Mutations in an Antibody Fv Against a HicB-like Antitoxin

What surface does the binder cover? It is a mostly helical patch of a bacterial HicB-like antitoxin domain, rich in acidic side chains and bordered by a strand and short loops. The binder is an antibody Fv, with a heavy chain (H:) and a light chain (L:). Every structure here is modelled, and every effect on binding comes from a computed interface score, not from an experiment.

Target sequence: MYVNYTVQIWKEDSQFVAHAIPLDVMSSGQTPEAARIALDEAVHLFLVTAASMGTLEEILEETGYKLQDGNWVSPDLVAIEKHFVTVGVS
Starting binder sequence: VH: EVQLVESGGGLIQPGGSLRLSCAASGLTLSDNIMHWVRQAPGKGLEWVSVLYRRGSTAYADSVKGRFTISRNNSKNTLYLQMNSLRAEDTAIYYCARKLKHGPFSWGQGTLVTVSS VL: DIQMTQSPSSVSASVGDRVTITCRASQGILEGLAWYQQKPGKAPQLLIYAADKLESGVPPRFSGSGSGTDFTLTITSLQPEDFASYYCQQYFDSQSVTFGGGTKVEIK

Residues are numbered sequentially along each chain as shown. At the start, the heavy chain mainly meets target Glu57, Glu58, Glu61 and Glu62, and reaches Leu67 and Trp72 on the strands. The light chain mainly covers target Val48, Ala51 and Ser52. Each mutant below is compared with the parent sequence, meaning the best design so far.

1. Does the L:Ser94→Gly mutant gain or lose affinity for the target compared with the parent sequence? It is predicted to gain affinity, and it becomes the new parent. Position 94 lies in CDR-L3. Ser94 hydrogen-bonds to target Glu57 and rests against it; Gly94 keeps a hydrogen bond to Glu57, now from its own backbone. Perhaps the smallest residue simply suits this tight spot.

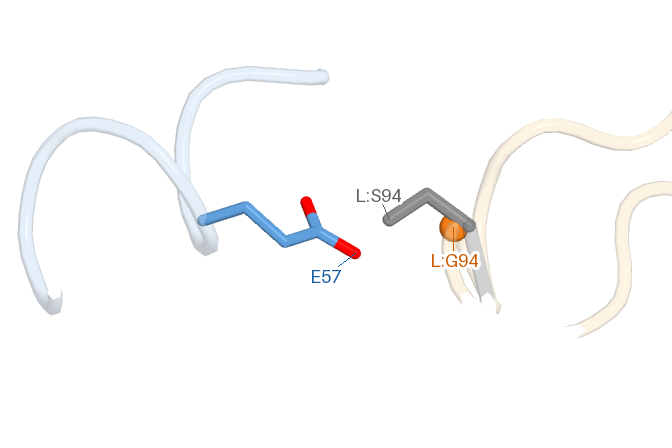
Close-up of L:Ser94→Gly with target Glu57; the old side chain is gray, the new one orange and the target blue. In every panel, a dashed line is a polar contact in that particular model; a bond that most other predictions lack is treated as absent in the text.

2. Does H:Tyr52→Arg confer improved recognition of the target? No, recognition is predicted to worsen greatly, so the parent sequence stands. Tyr52, in CDR-H2, lies against target Glu57, Glu61, Leu67 and Trp72. With Arg52 the model gives no reliable placement, so there are no new contacts to read. A likely reason is that a charged chain suits the nonpolar Leu67 and Trp72 poorly, even with acidic residues nearby.

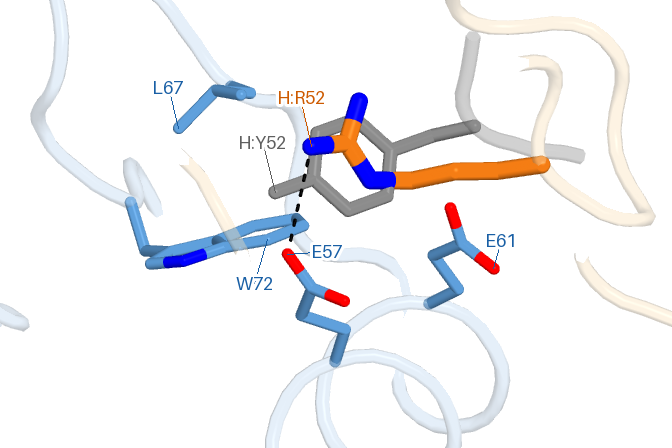
Close-up of H:Tyr52→Arg with target Glu57, Glu61, Leu67 and Trp72.

3. What is the best estimate of whether H:Ile33→Lys strengthens, weakens or preserves binding to the target? It weakens binding greatly, by this computed estimate, and is not kept. Ile33, in CDR-H1, makes nonpolar contact with target Glu58. The Lys33 mutant has no trustworthy modelled pose. Opposite charge alone might have been expected to help beside Glu58, so the setting perhaps favors a nonpolar side chain over a long, charged one.

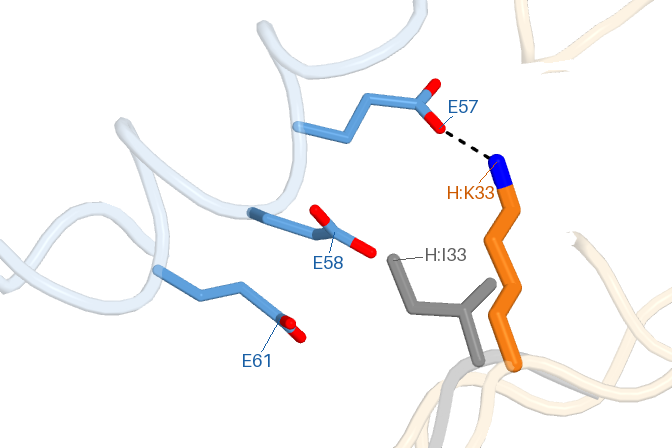
Close-up of H:Ile33→Lys with target Glu57, Glu58 and Glu61.

4. Does the mutant combining H:Ser56→Asp, L:Gly32→Ala and L:Gln95→Ser gain or lose affinity? It is predicted to gain affinity, and all three mutations carry forward. In CDR-H2, Asp56 keeps the side-chain hydrogen bond to the backbone of target Leu67 and adds contact with Lys66, where opposite charges plausibly help. In CDR-L1, Ala32 now rests on target Ser52, and neighbouring L:Glu31 gains hydrogen bonds to it. In CDR-L3, Ser95 touches Leu67 but gives up Gln95's contact and hydrogen bond with Gly70. The three cannot be credited separately.

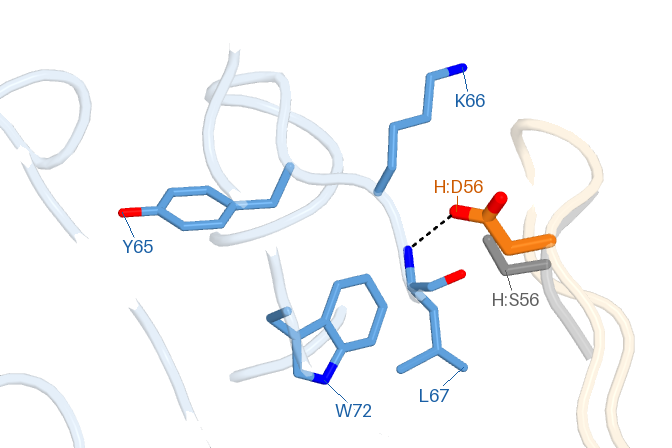
Close-up of H:Ser56→Asp with target Tyr65, Lys66, Leu67 and Trp72.

5. Do H:His101→Tyr, L:Ala32→Gly and L:Asp93→Thr together confer improved recognition? No, recognition is predicted to worsen greatly, and none is kept. In CDR-H3, Tyr101 only grazes target Met53 and Gly54, as His101 does. In CDR-L1, Gly32 largely gives up Ser52, while L:Glu31 loses its hydrogen bonds there. In CDR-L3, Thr93 loses Asp93's contact with Met1, and Gly94 loses its backbone hydrogen bond to Glu57. Those losses may matter, but the mutant does not show which mutation causes them.

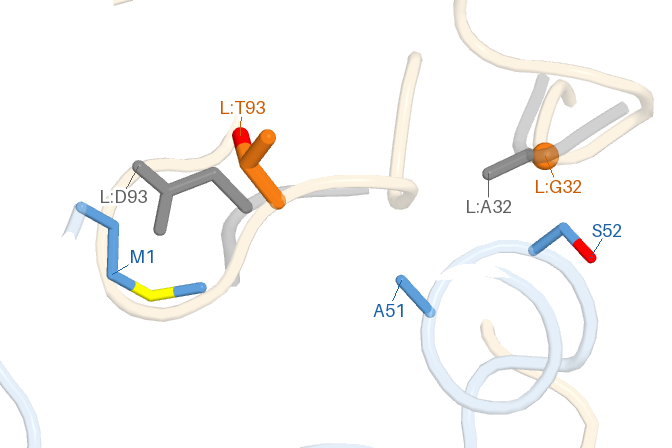
Close-up of L:Asp93→Thr and L:Ala32→Gly with target Met1, Ala51 and Ser52.

6. Does H:Arg53→Tyr strengthen, weaken or preserve binding? It weakens binding greatly, by this computed estimate, and Arg53 stays. In CDR-H2, Arg53 forms salt bridges with target Glu61 and Glu62, and its side chain hydrogen-bonds to the backbone of Glu58. Tyr53 still touches Glu58 and Glu61 and keeps the backbone hydrogen bond to Glu61, but the salt bridges and the side-chain bond are gone. The likely cost is the lost positive charge on an acidic surface.

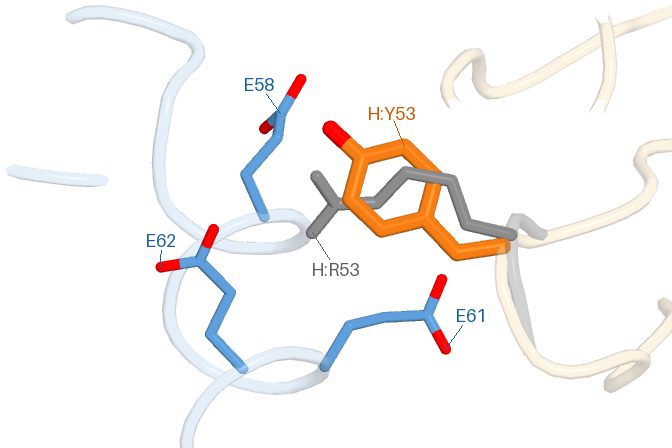
Close-up of H:Arg53→Tyr with target Glu58, Glu61 and Glu62.

7. Does the mutant with H:Tyr52→Arg, H:Arg53→Tyr and L:Asp93→Gly gain or lose affinity? It is predicted to lose a great deal of affinity, and the parent sequence is unchanged. The two CDR-H2 positions normally cover target Glu57, Glu58, Glu61, Glu62, Leu67 and Trp72, while L:Asp93 in CDR-L3 touches Met1. No dependable pose emerges for the mutant. Both heavy-chain mutations also do badly alone, so a poor result together is unsurprising; the part played by Gly93 stays unknown.

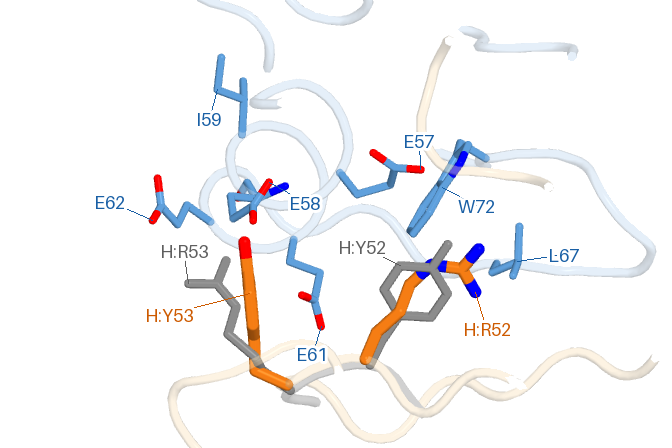
Close-up of H:Arg53→Tyr and H:Tyr52→Arg, laid onto the earlier design's pose, with target Glu57, Glu58, Ile59, Glu61, Glu62, Leu67 and Trp72.

8. Do L:Ala32→Arg and L:Gly94→Val confer improved recognition? No, recognition is predicted to worsen greatly, and neither is kept. Ala32 in CDR-L1 rests on target Ser52, and Gly94 in CDR-L3 hydrogen-bonds to Glu57 through its backbone. The mutant's modelled placement is too uncertain to show what replaces these contacts. Both new side chains are larger, so crowding is a reasonable guess, though the two effects cannot be separated.

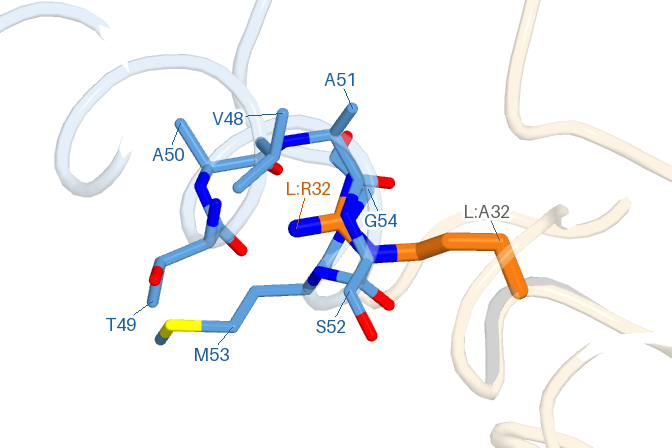
Close-up of L:Ala32→Arg, laid onto the earlier design's pose, with target Val48, Thr49, Ala50, Ala51, Ser52, Met53 and Gly54.

9. Do H:Lys98→Pro, L:Tyr91→Leu and L:Asp93→Glu together strengthen, weaken or preserve binding? They weaken it greatly, by this computed estimate, and the parent sequence remains. In CDR-H3, Lys98 forms a salt bridge with target Glu58, and its side chain hydrogen-bonds to the backbone of Gly54; Pro98 does neither. In CDR-L3, Leu91 still covers Gly54, but Glu93 loses the contact with Met1. H:Arg53 also loses its salt bridge with Glu62, while H:Tyr52 gains a hydrogen bond to Glu57. Losing the Lys98 charge is a plausible cause, not an isolated one.

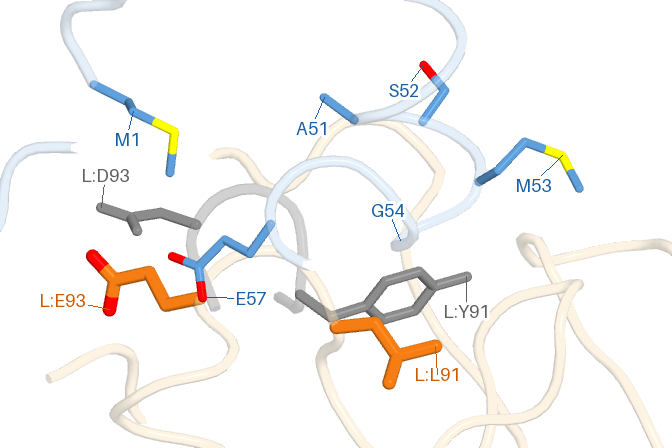
Close-up of L:Tyr91→Leu and L:Asp93→Glu with target Met1, Ala51, Ser52, Met53, Gly54 and Glu57.

10. Does the H:Arg53→Pro mutant gain or lose affinity? It is predicted to lose a great deal of affinity, and Arg53 is retained. As before, Arg53 in CDR-H2 offers salt bridges to target Glu61 and Glu62 and hydrogen bonds to Glu61 and the backbone of Glu58. Pro53 yields no reliable modelled pose. Proline has no charge to offer these glutamates, which probably contributes, as it may with Tyr53.

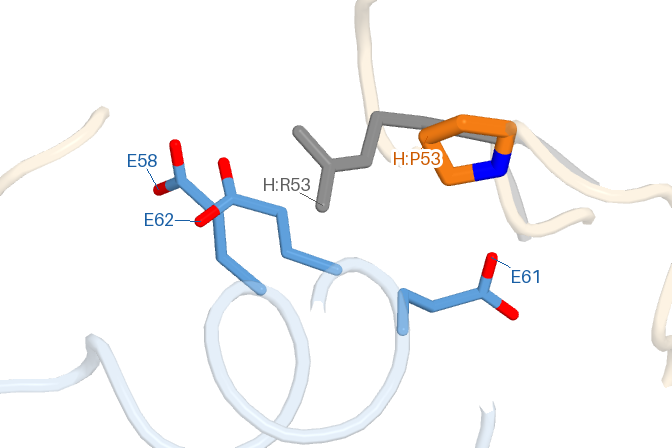
Close-up of H:Arg53→Pro with target Glu58, Glu61 and Glu62.

11. Do H:Tyr52→Val, H:Arg53→Lys and H:Arg54→Lys together confer improved recognition? No; recognition is predicted to stay about the same, and the parent sequence is kept. All three lie in CDR-H2. Val52 touches only target Glu61, giving up Glu57, Leu67 and Trp72. Lys53 keeps its backbone hydrogen bond to Glu61 but shows no salt bridge. Lys54 keeps both of Arg54's hydrogen bonds to Glu61 while losing some contact. Preserving positive charge at 53 and 54 may offset the losses, although the individual effects are hidden.

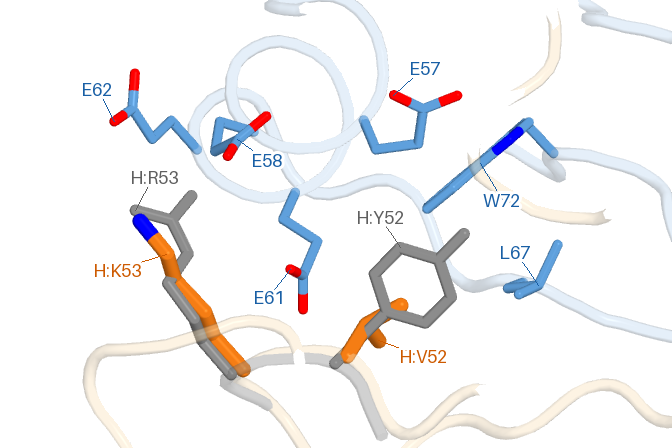
Close-up of H:Arg53→Lys and H:Tyr52→Val with target Glu57, Glu58, Glu61, Glu62, Leu67 and Trp72.

12. Does L:Gly94→Ser strengthen, weaken or preserve binding? It weakens binding greatly, by this computed estimate, so Gly94 stays. Ser94 in CDR-L3 touches target Glu57, but the backbone hydrogen bond made by Gly94 disappears. L:Glu31 also loses its hydrogen bonds to Ser52. The result fits the idea that this position favors having no side chain.

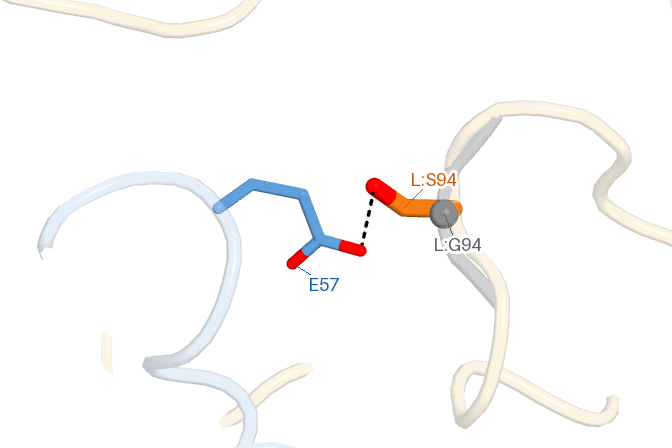
Close-up of L:Gly94→Ser with target Glu57.

13. Does the mutant with L:Ala32→Tyr and L:Asp93→Tyr gain or lose affinity? It is predicted to lose a great deal of affinity, and neither mutation is kept. Ala32 in CDR-L1 rests on target Ser52; Asp93 in CDR-L3 touches Met1 and sits near the similarly charged Glu57. With two tyrosines, no pose can be trusted. Both additions are bulky, so poor fit is a fair inference, but either could be responsible.

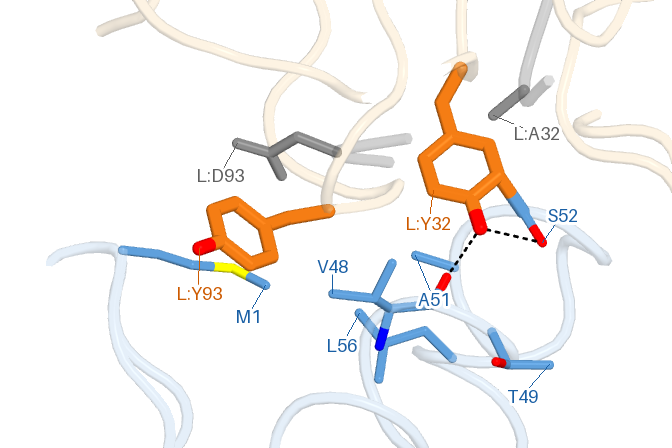
Close-up of L:Asp93→Tyr and L:Ala32→Tyr with target Met1, Val48, Thr49, Ala51, Ser52 and Leu56.

14. Do H:Arg54→Lys and L:Ala32→Gly together confer improved recognition? Yes, recognition is predicted to improve, and both enter the parent sequence. In CDR-H2, Lys54 keeps Arg54's two hydrogen bonds to target Glu61, one from its backbone and one from its side chain to the target's backbone, but makes less contact. In CDR-L1, Gly32 nearly leaves Ser52, while L:Phe92 gains contact with it. These modest changes do not clearly explain the gain, nor show which mutation matters.

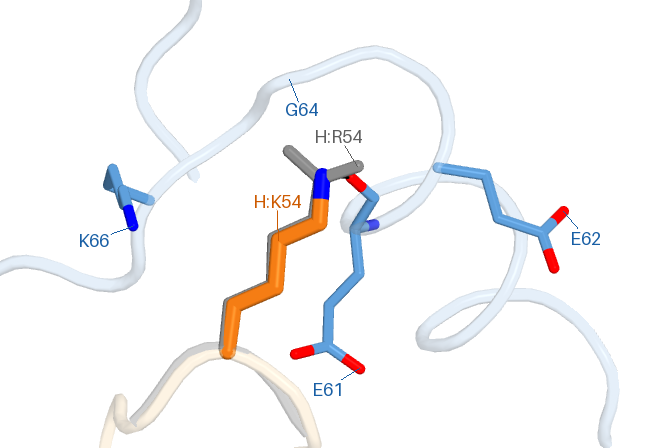
Close-up of H:Arg54→Lys with target Glu61, Glu62, Gly64 and Lys66.

15. Do H:Ile33→Lys, L:Ile29→His and L:Phe92→Tyr together strengthen, weaken or preserve binding? They weaken it greatly, by this computed estimate, and the parent sequence stays. Ile33 in CDR-H1 contacts target Glu58, Ile29 in CDR-L1 lies at the edge near Ser52, and Phe92 in CDR-L3 covers Val48, Ala51 and Ser52. The mutant has no dependable pose. Lys33 also does badly alone, so it may account for much of the loss; His29 and Tyr92 cannot be judged.

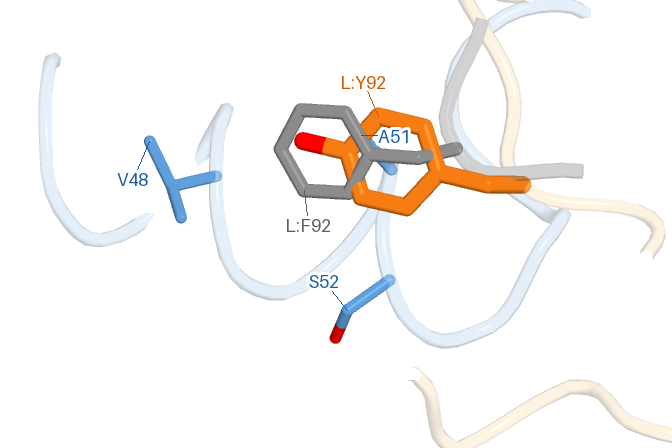
Close-up of L:Phe92→Tyr with target Val48, Ala51 and Ser52.

16. Against this newer parent, does the L:Gly94→Ser mutant gain or lose affinity? It is predicted to lose a great deal of affinity, and Gly94 is kept. Here Ser94 retains the backbone hydrogen bond to target Glu57 and even adds one from its side chain. Elsewhere, H:Lys54 loses its side-chain hydrogen bond to the backbone of Glu61. The contacts near position 94 therefore do not explain the loss, so counting hydrogen bonds would mislead here.

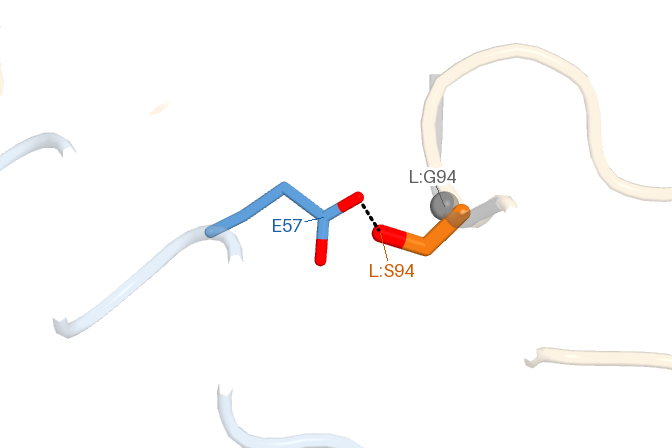
Close-up of L:Gly94→Ser with target Glu57.

17. Do L:Leu30→Tyr and L:Gly94→Ser together confer improved recognition? No, recognition is predicted to worsen greatly, and both are dropped. Leu30 in CDR-L1 covers target Val48 and Ser52, whereas Tyr30 reaches only Val48. In CDR-L3, Ser94 contacts Glu57 and hydrogen-bonds to it through its side chain, without the backbone bond of Gly94. Since Ser94 is unfavorable alone, the effect of Tyr30 remains open.

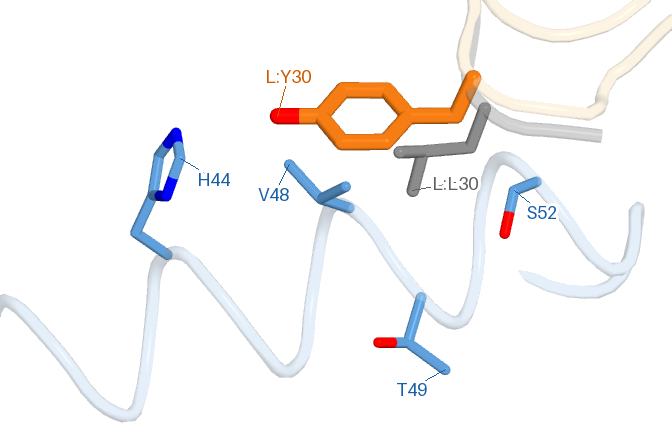
Close-up of L:Leu30→Tyr with target His44, Val48, Thr49 and Ser52.

18. Does H:Asp56→Gln strengthen, weaken or preserve binding? It weakens binding, by this computed estimate, and Asp56 stays. Gln56, in CDR-H2, still lies against target Lys66 and Leu67 but loses the side-chain hydrogen bond to the backbone of Leu67. It also lacks the negative charge that can complement Lys66, a likely part of the cost.

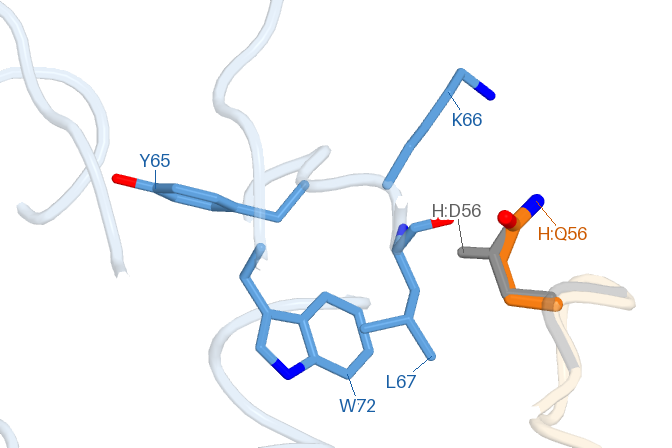
Close-up of H:Asp56→Gln with target Tyr65, Lys66, Leu67 and Trp72.

Which sequence is best overall? It is the parent that emerges from the mutant pairing H:Arg54→Lys with L:Ala32→Gly. Relative to the start it carries H:Arg54→Lys, H:Ser56→Asp, L:Ser94→Gly and L:Gln95→Ser; L:32 is glycine again. Its predicted binding is far better than the starting design's.

Best binder sequence: VH: EVQLVESGGGLIQPGGSLRLSCAASGLTLSDNIMHWVRQAPGKGLEWVSVLYRKGDTAYADSVKGRFTISRNNSKNTLYLQMNSLRAEDTAIYYCARKLKHGPFSWGQGTLVTVSS VL: DIQMTQSPSSVSASVGDRVTITCRASQGILEGLAWYQQKPGKAPQLLIYAADKLESGVPPRFSGSGSGTDFTLTITSLQPEDFASYYCQQYFDGSSVTFGGGTKVEIK

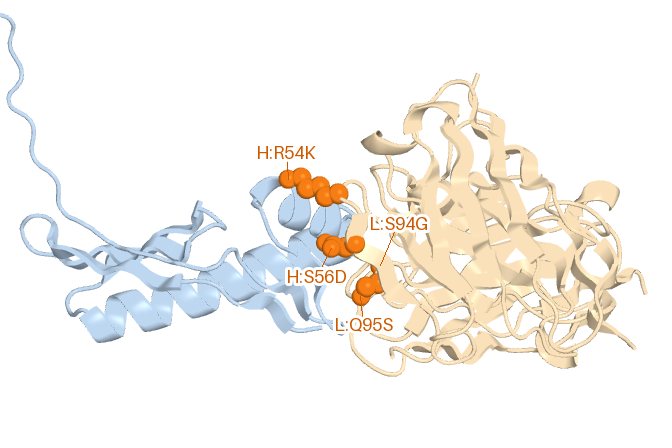
The whole final complex, with the target pale blue, the binder pale orange and the side chains that differ from the start shown as orange spheres.

What does this target want from a binder? The predictions favor positive charge facing the acidic helix. At H:53, arginine serves well, tyrosine and proline do badly, and lysine is tolerated within a group. Lysine suits H:54, though its gain comes alongside a light-chain change. H:Lys98 makes similar charged contacts, but its replacement is tested only in company.

Beside that charge, the predictions favor nonpolar character at H:33 and H:52. Lysine at 33 and arginine at 52 are costly; valine at 52 is tolerated alongside two lysines. Near target Lys66, the negative Asp56 is preferred to glutamine.

On the light chain, glycine at L:94 has the clearest support, since serine is worse whenever the two are compared. Small residues suit L:32: glycine and alanine both occur in improved designs, while arginine and tyrosine appear only in failed combinations. L:Leu30, L:Tyr91 and L:Phe92 supply much of the remaining contact, and L:Asp93 touches Met1, but none of these is tested alone, so keeping them is merely the cautious choice. What the predictions advise against is removing charge at H:53, putting charge into the nonpolar heavy-chain positions, or adding a side chain at L:94.